Student: The target is an acyl carrier protein from Thermodesulfobacteriota, with this sequence: MGTLQNIFNNSLDEWVIMENKIKALFADVLQISSDQINDRSTPYTIEAWDSLNHLNLIASFEEEFSIDIDPEEIPLMMVSYLQFKTYILNKLG

The starting design is a 94-residue minibinder: NRKILERILFRLFVFLVSNFINRLRRRRLKLDDDDDDDDVAELLLKRIFSNPKVKKKLFKWVRRVYGDLDDDEDEEEAIISGILKGFREAVKQQ

A model of the two together, with the target as the first chain:
């Protein structure tokens, strides 16, 4: 096992850890179980994911990850959990 | 720049209010006629201002558009009323 394979595997582990952190915070803000959340989840499938809780999600993620979410992206982040997660991951880099 | 950010904020508020109204209509328990649209928008804003984190974020965006604001209740209320008017007009066009 070479150094390049170890770097690749460590990057994958960090990505999975970050995805789990995002899902856990998302679930905590909405006061739901993490197993109710998947990439196809939407405000239609998650009852708690309404406009007020979406703004609470935005504020909570900005505080937790020390990021500034662009207001123009906020509606797009409510399309699905995949879109929400993808935006957060892209912002973190 | 101020005009662009102001337009983005109004589009955001239109989205949030429309989404809120649509959710109440799907539940079928609290909507009757179009005369409830103003009451629903007011309810959403009351809930927004009851959440300190959300309220703080809203005013951060408002301050970017309108500059420094005093925490004077009258100035805050005047700005909120203007945003509400924009909301109500935009929602009526949906």
């Amino acid at each position: 096992m070479g150094t390049l394979q170890n770097i690749f595997n460590n990057s994958l582990d960090e990505w999975v850890i970050m995805e789990n952190k995002i899902k856990a915070l998302f679930a905590d803000v909405l006061q739901i179980s993490s197993d109710q959340i998947n990439d196809r989840s939407t405000p239609y499938t998650i009852e708690a994911w309404d406009s007020l809780n979406h703004l609470n999600l935005i504020a909570s993620f900005e505080e937790e990850f020390s990021i500034d979410i662009d207001p123009e992206e906020i509606p797009l982040m409510m399309v699905s959990y995949l879109q929400f997660k993808t935006y957060i991951l892209n912002k973190l880099g | 720049n101020r005009k662009i950010l102001e337009r983005i904020l109004f589009r955001l508020f239109v989205f949030l209010v429309s989404n809120f109204i649509n959710r109440l209509r799907r539940r079928r328990l609290k909507l009757d006629d179009d005369d409830d649209d103003d009451d629903v928008a007011e309810l959403l804003l009351k809930r927004i201002f009851s959440n300190p984190k959300v309220k703080k974020k809203l005013f951060k965006w408002v301050r970017r558009v309108y500059g420094d604001l005093d925490d004077d209740e009258d100035e805050e209320e005047a700005i909120i009323s203007g945003i509400l008017k924009g909301f109500r007009e935009a929602v009526k066009q949906q």

How does it sit on the target?

Tutor: It has no reliable placement, so its contacts are unknown. All structures and binding outcomes here are computed, not measured. Each mutant is built on and compared with the reference, the best design so far.

Student: True or false: changing the binder's isoleucine 8 to threonine and arginine 23 to leucine, both in helix 1, strengthens binding.

Tutor: False; predicted binding gets weaker. The binder still has no settled position, so contacts offer no explanation.

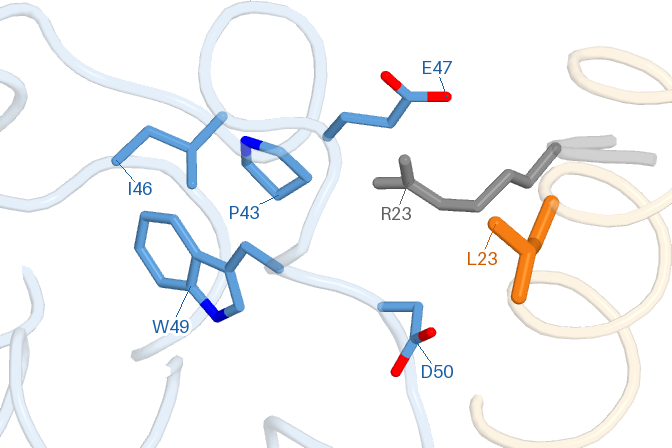
Arginine 23 to leucine near target Glu47 and Asp50, with the old side chain gray, the new one orange and target residues blue. Here and below, any dashes link polar atoms that lie close in one sampled model; the discussion ignores those that don't recur across predictions.

Student: After arginine 26 to isoleucine in helix 1 and arginine 47 to proline in helix 2, does it bind more or less avidly?

Tutor: Less avidly, the prediction suggests, and placement remains uncertain. Proline often disrupts helices, but its effect is not isolated here.

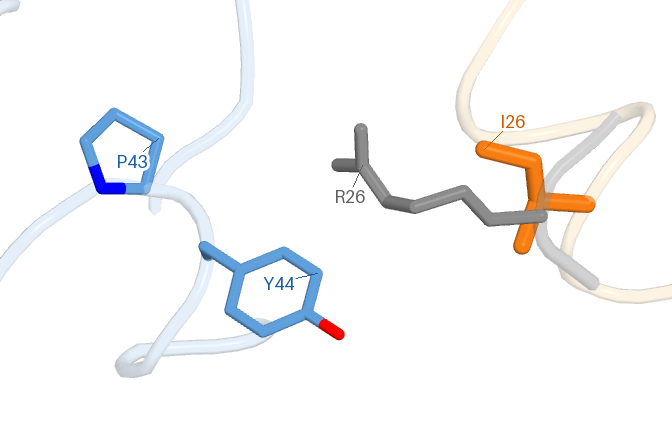
Arginine 26 to isoleucine, with target Pro43 and Tyr44.

Student: What happens with isoleucine 8 to phenylalanine, plus leucine 44 to alanine in helix 2?

Tutor: Predicted binding goes down. One side chain grows and the other shrinks, without a dependable interface emerging.

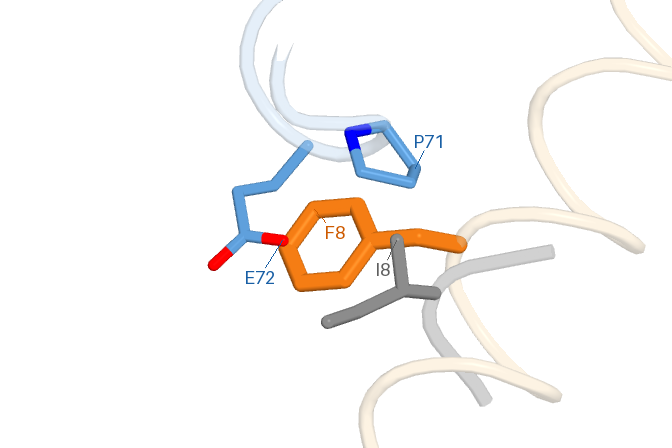
Isoleucine 8 to phenylalanine, with target Pro71 and Glu72.

Student: Identify the impact of phenylalanine 15 to leucine in helix 1, with lysine 53 to glutamate and lysine 60 to isoleucine in helix 3.

Tutor: Computed binding strength decreases. Losing positive charge may suit this acidic target poorly, though no trustworthy pose supports that guess.

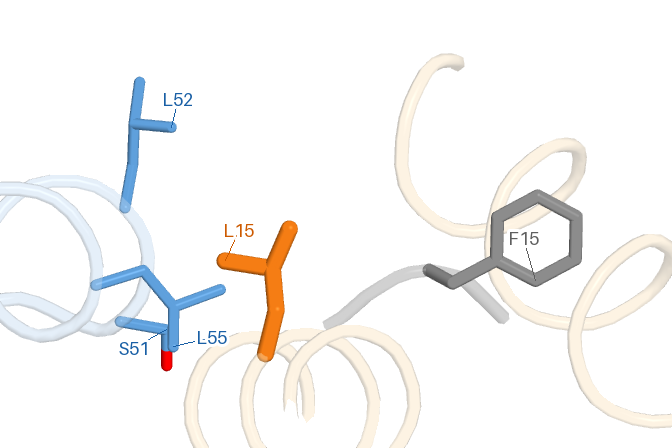
Phenylalanine 15 to leucine, with the old binder overlaid on the new pose beside target Ser51, Leu52 and Leu55.

Student: True or false: isoleucine 8 to methionine with lysine 53 to asparagine strengthens binding.

Tutor: False; modelled binding weakens, and there is still no reliable interface to interpret.

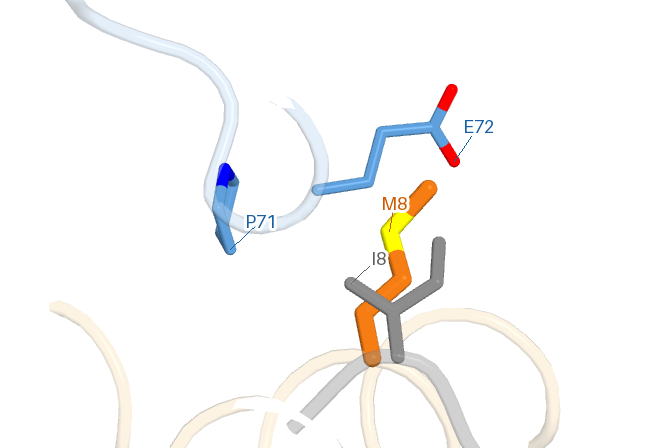
Isoleucine 8 to methionine, with target Pro71 and Glu72.

Student: After leucine 16 to glutamate alone, in helix 1, is binding more or less avid?

Tutor: Less avid, by prediction. The pose stays unresolved, but trading a hydrophobic side chain for an acid may be unfavorable against an acidic partner.

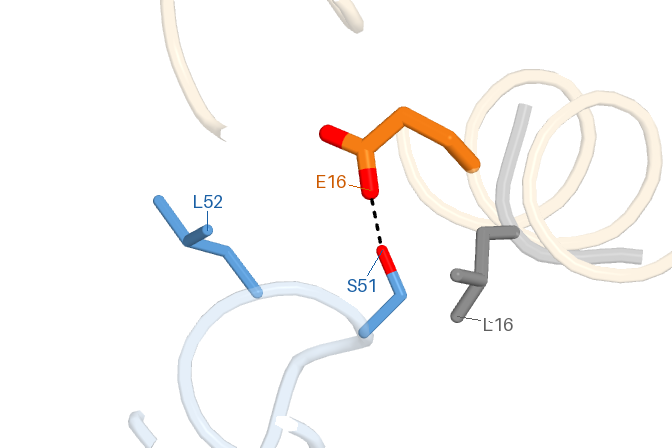
Leucine 16 to glutamate, with the old binder overlaid on the new pose beside target Ser51 and Leu52.

Student: What happens with leucine 16 to methionine and arginine 23 to tyrosine?

Tutor: Binding is expected to fall, again with no clear docking to explain why. The starting design remains the reference.

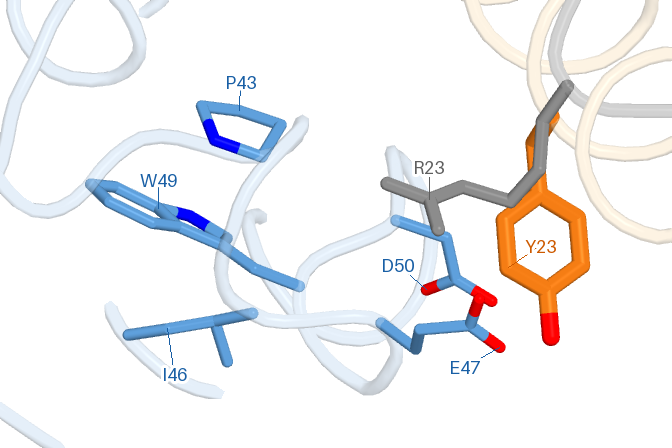
Arginine 23 to tyrosine, with target Pro43, Glu47 and Asp50.

Student: Identify the impact of valine 54 to isoleucine and lysine 57 to leucine, both in helix 3.

Tutor: Predicted binding strength increases greatly, and a well-defined pose appears. Binder Ile54 rests against target Leu55 and Asn56, and Leu57 against target Ile58. Helix 3 probably now offers a nonpolar face matching this target helix, though the two replacements cannot be separated. This becomes the reference.

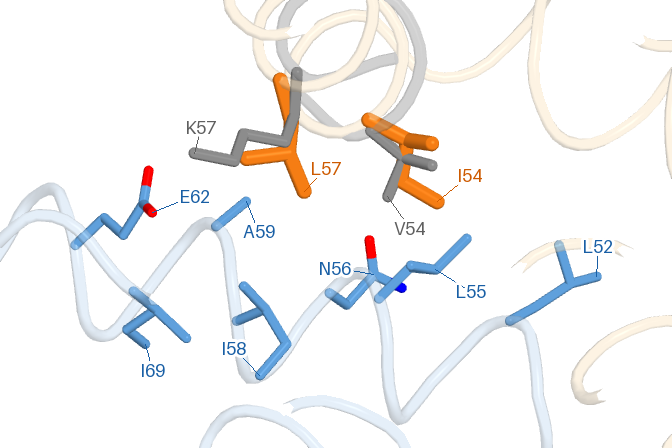
Lysine 57 to leucine and valine 54 to isoleucine, with target Leu55, Asn56 and Ile58.

Student: Leu12, in helix 1, lies against target Ile74 and Pro75. True or false: leucine 12 to isoleucine strengthens binding.

Tutor: False; predicted binding gets much weaker. Ile12 keeps Pro75 but trades Ile74 for Pro71. Binder Asn19, Arg26 and Ile48 also lose their respective contacts with target Met78, Tyr44 and Leu55. Isoleucine branches closer to the backbone, which may shift how the whole binder sits.

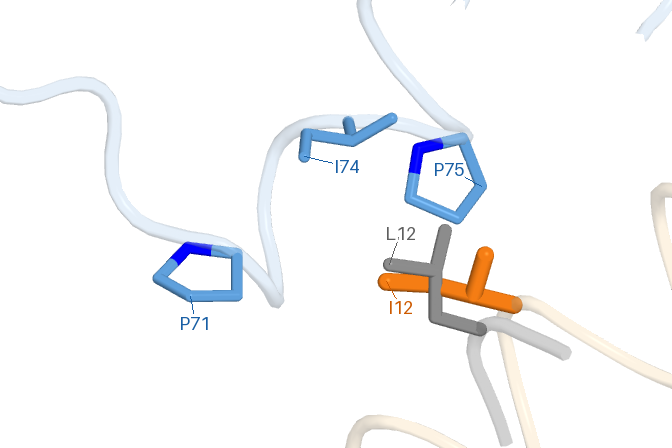
Leucine 12 to isoleucine, with target Pro71, Ile74 and Pro75.

Student: Arg23 hydrogen-bonds to the target backbone at Pro43, Glu47 and Trp49, forms a salt bridge with Glu47 and touches Asp50. Leu57 contacts target Ile58. After arginine 23 to histidine and leucine 57 to phenylalanine, is binding more or less avid?

Tutor: Less avid, in the model. His23 keeps only Asp50. Phe57 adds target Glu62 and Ile74, while binder Trp61 loses Ile74, and Asn19 gains a hydrogen bond to target Ser51's backbone. The new ring may crowd out Trp61, but either replacement could be responsible.

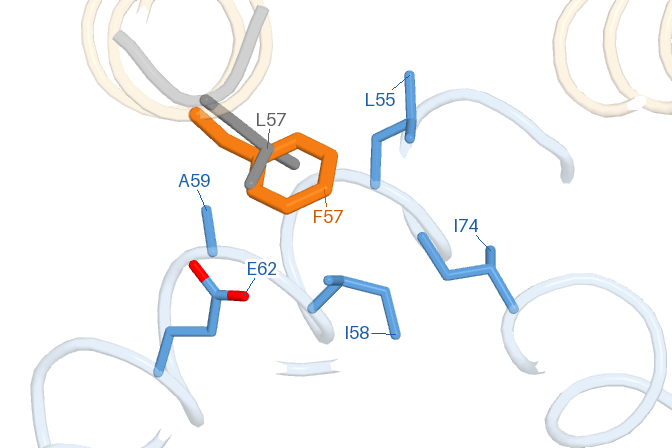
Leucine 57 to phenylalanine, with target Ile58, Glu62 and Ile74.

Student: Beyond Arg23 and its network, Arg26 leans on target Tyr44, and Arg27 forms a salt bridge with Glu47. What happens with arginine 23 to tyrosine, arginine 26 to lysine and arginine 27 to alanine?

Tutor: Predicted binding goes down. Tyr23 retains only Asp50, Lys26 just grazes Tyr44, and Ala27 has no lasting contact. Losing both salt bridges to this acidic target loop is a plausible cause.

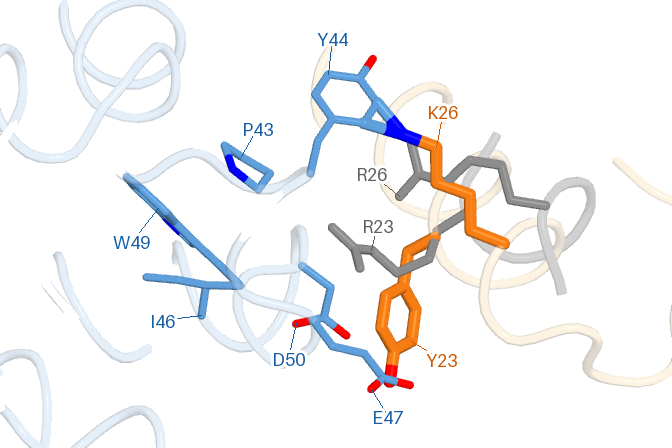
Arginine 23 to tyrosine and arginine 26 to lysine, with target Tyr44, Glu47 and Asp50.

Student: Phe20, in helix 1, only brushes target Ser51 and Leu52. Identify the impact of phenylalanine 20 to tyrosine with arginine 23 to threonine, at the site of that hydrogen-bond network.

Tutor: Computed binding strength increases, and both replacements enter the reference. Tyr20 settles against Ser51, while Thr23 has no persistent contact. Tyrosine may suit that polar spot, or a smaller residue at 23 may let the helix seat better. Arg23's network is evidently dispensable here, so its loss alone may not explain the previous two mutants.

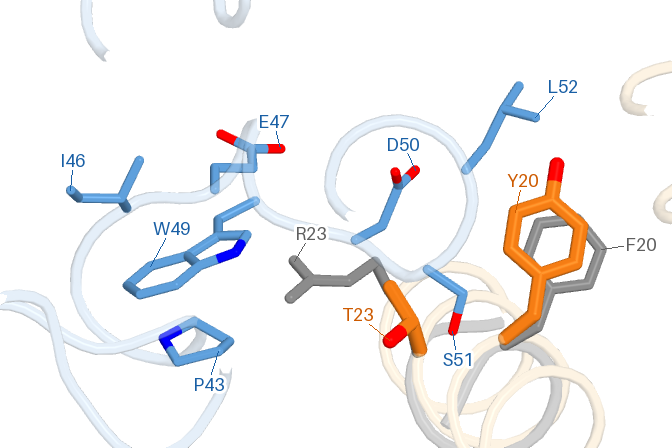
Arginine 23 to threonine and phenylalanine 20 to tyrosine, with target Glu47, Asp50, Ser51 and Leu52.

Student: Arg27 now rests on target Glu47, and Lys60 forms salt bridges with target Glu62 and Asp68. True or false: arginine 27 to histidine with lysine 60 to glutamine strengthens binding.

Tutor: False; binding is predicted to weaken. His27 still meets Glu47, but Gln60 loses both bridges and scarcely reaches Glu62. Both replacements remove positive charge facing target acids, so both may contribute.

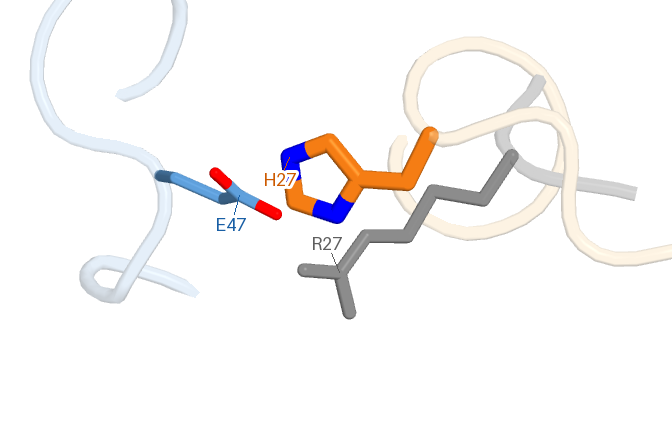
Arginine 27 to histidine, with target Glu47.

Student: Leu16 contacts target Ser51 and Leu55, and its backbone hydrogen-bonds to Ser51. Leu44 touches target Leu52. After leucine 16 to phenylalanine and leucine 44 to methionine, is binding more or less avid?

Tutor: Far less avid, by prediction. Yet Phe16 keeps those contacts and adds target His54 and Ile74, Met44 retains Leu52, and binder Tyr20 gains Leu52. The contacts do not explain the drop; perhaps the ring is too bulky for a snug site.

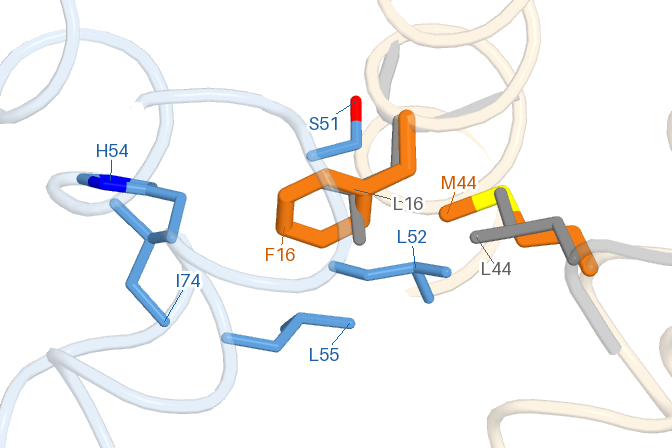
Leucine 16 to phenylalanine and leucine 44 to methionine, with target Ser51, Leu52, His54, Leu55 and Ile74.

Student: Glu77, in helix 4, has no regular contact with the target. What happens with glutamate 77 to lysine?

Tutor: Predicted binding goes up, and Lys77 joins the reference. It makes no steady contact either, although binder Tyr20 picks up target Leu52. Reversing the charge may improve long-range attraction to the acidic target or alter the binder's own fold.

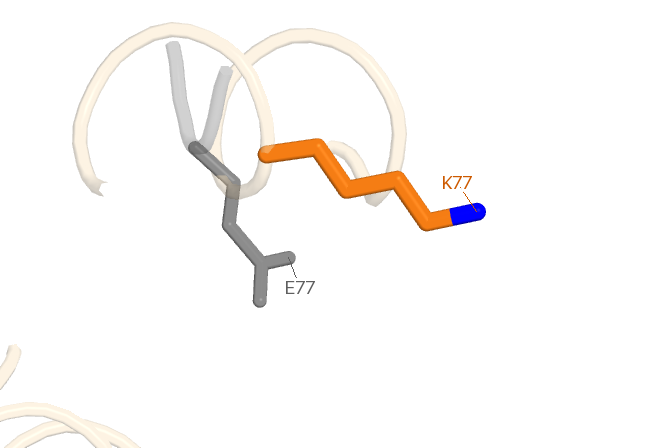
Glutamate 77 to lysine, with the old binder overlaid on the new pose and no target residue close enough to draw.

Student: In this reference, Arg27 forms salt bridges with target Glu47 and Asp50 and hydrogen-bonds to Glu47's backbone. Identify the impact of arginine 27 to isoleucine.

Tutor: Modelled binding strength decreases sharply. Ile27 hardly touches Glu47 and can form none of those bonds. This lone replacement suggests that the loop needs a long, positive side chain here, consistent with the alanine and histidine mutants.

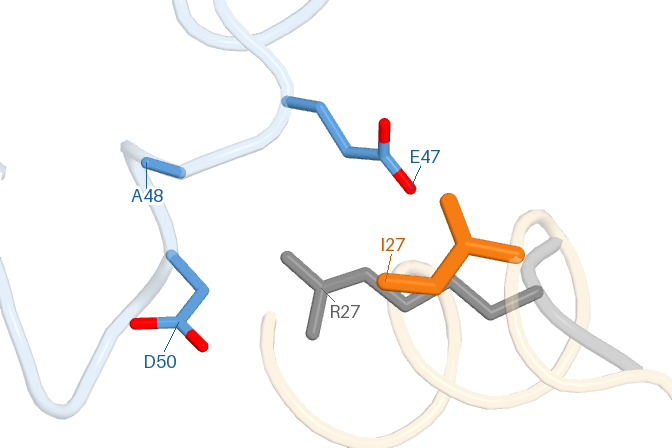
Arginine 27 to isoleucine, with target Glu47, Ala48 and Asp50.

Student: Asn19 hydrogen-bonds to target Ser51 and touches Met78. Asn51, in a binder loop, hydrogen-bonds to target Asn56, and Ile54 contacts Leu55 and Asn56. True or false: asparagine 19 to glutamine, asparagine 51 to histidine and isoleucine 54 to valine together strengthen binding.

Tutor: True, predicted binding improves, making this the reference. Gln19 keeps only Met78, His51 adds packing to its Asn56 hydrogen bond, and Val54 adds target Leu52. Binder Tyr20 loses Leu52 but gains a backbone hydrogen bond to target Ser51, Leu44 meets Ser51, and Lys53 meets target Ser60. The binder may seat more closely, though no single replacement can take credit. Valine's return hints that Leu57 mattered more in the earlier pair.

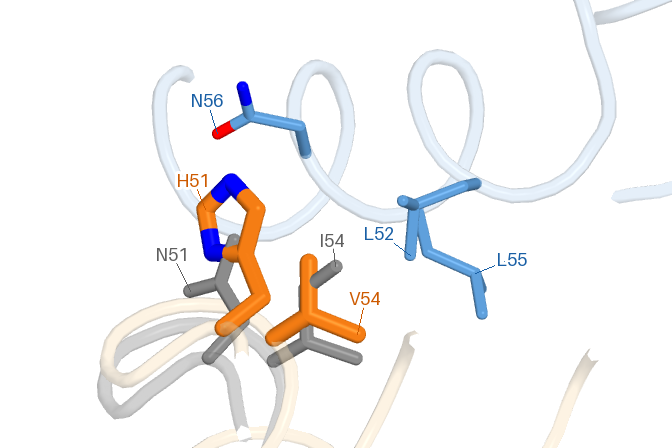
Isoleucine 54 to valine and asparagine 51 to histidine, with target Leu52, Leu55 and Asn56.

Student: Leu16 still contacts target Ser51 and Leu55, and Lys60 still pairs with Glu62 and Asp68. After leucine 16 to glutamine and lysine 60 to methionine, is binding more or less avid?

Tutor: Much less avid, the prediction says, and the binder loses its defined pose. Making a hydrophobic contact polar while removing a paired charge probably undermines both sites, in unknown proportions.

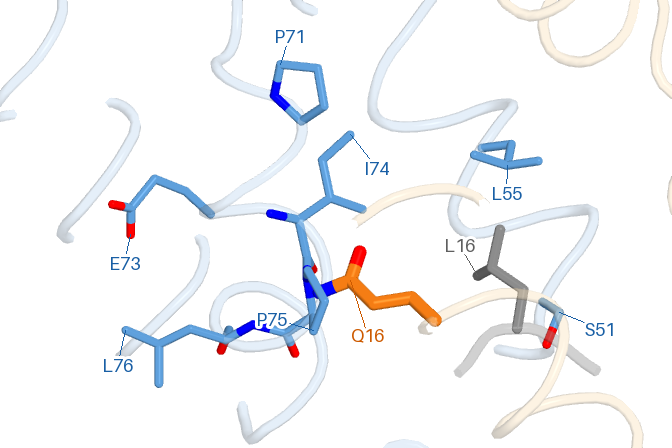
Leucine 16 to glutamine, with the mutant overlaid on the earlier pose beside target Ser51, Leu55 and Ile74.

Student: Which design is best overall?

Tutor: The reference carrying Gln19, Tyr20, Thr23, His51, Leu57 and Lys77, with Val54 restored. It has a confidently modelled interface and far better predicted binding than the start.

Its sequence is: NRKILERILFRLFVFLVSQYINTLRRRRLKLDDDDDDDDVAELLLKRIFSHPKVKKLLFKWVRRVYGDLDDDEDEEKAIISGILKGFREAVKQQ

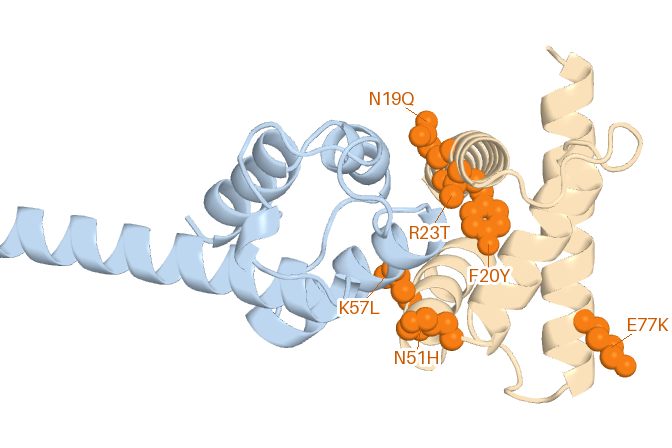
The final complex, with the target pale blue, the binder pale orange and side chains differing from the start as orange spheres.

Student: What does this target want from a binder?

Tutor: The predictions favor a closely fitted hydrophobic center. Binder Leu16, Ile48, Val54 and Trp61 gather around target Leu55, while Leu57 covers Ile58 and Ala59. Binder Ile8, Leu9, Leu12 and Phe15 line the target stretch from Pro71 to Met78. Side chains capable of both packing and hydrogen bonding sit nearby, with Tyr20 at target Ser51 and His51 at Asn56.

Around the edges, they favor positive charges: binder Arg27 at target Glu47 and Asp50, Lys53 at Glu63, Lys60 at Glu62 and Asp68, and Arg64 at Asp68. Lysine is also preferred to glutamate at 77, away from the interface.

The clearest things to avoid are isoleucine at 12 or 27 and glutamate at 16. Combined replacements also caution against aromatic rings at 16 or 57 and neutral residues at 60. Shape and charge appear to matter more than simply adding contacts.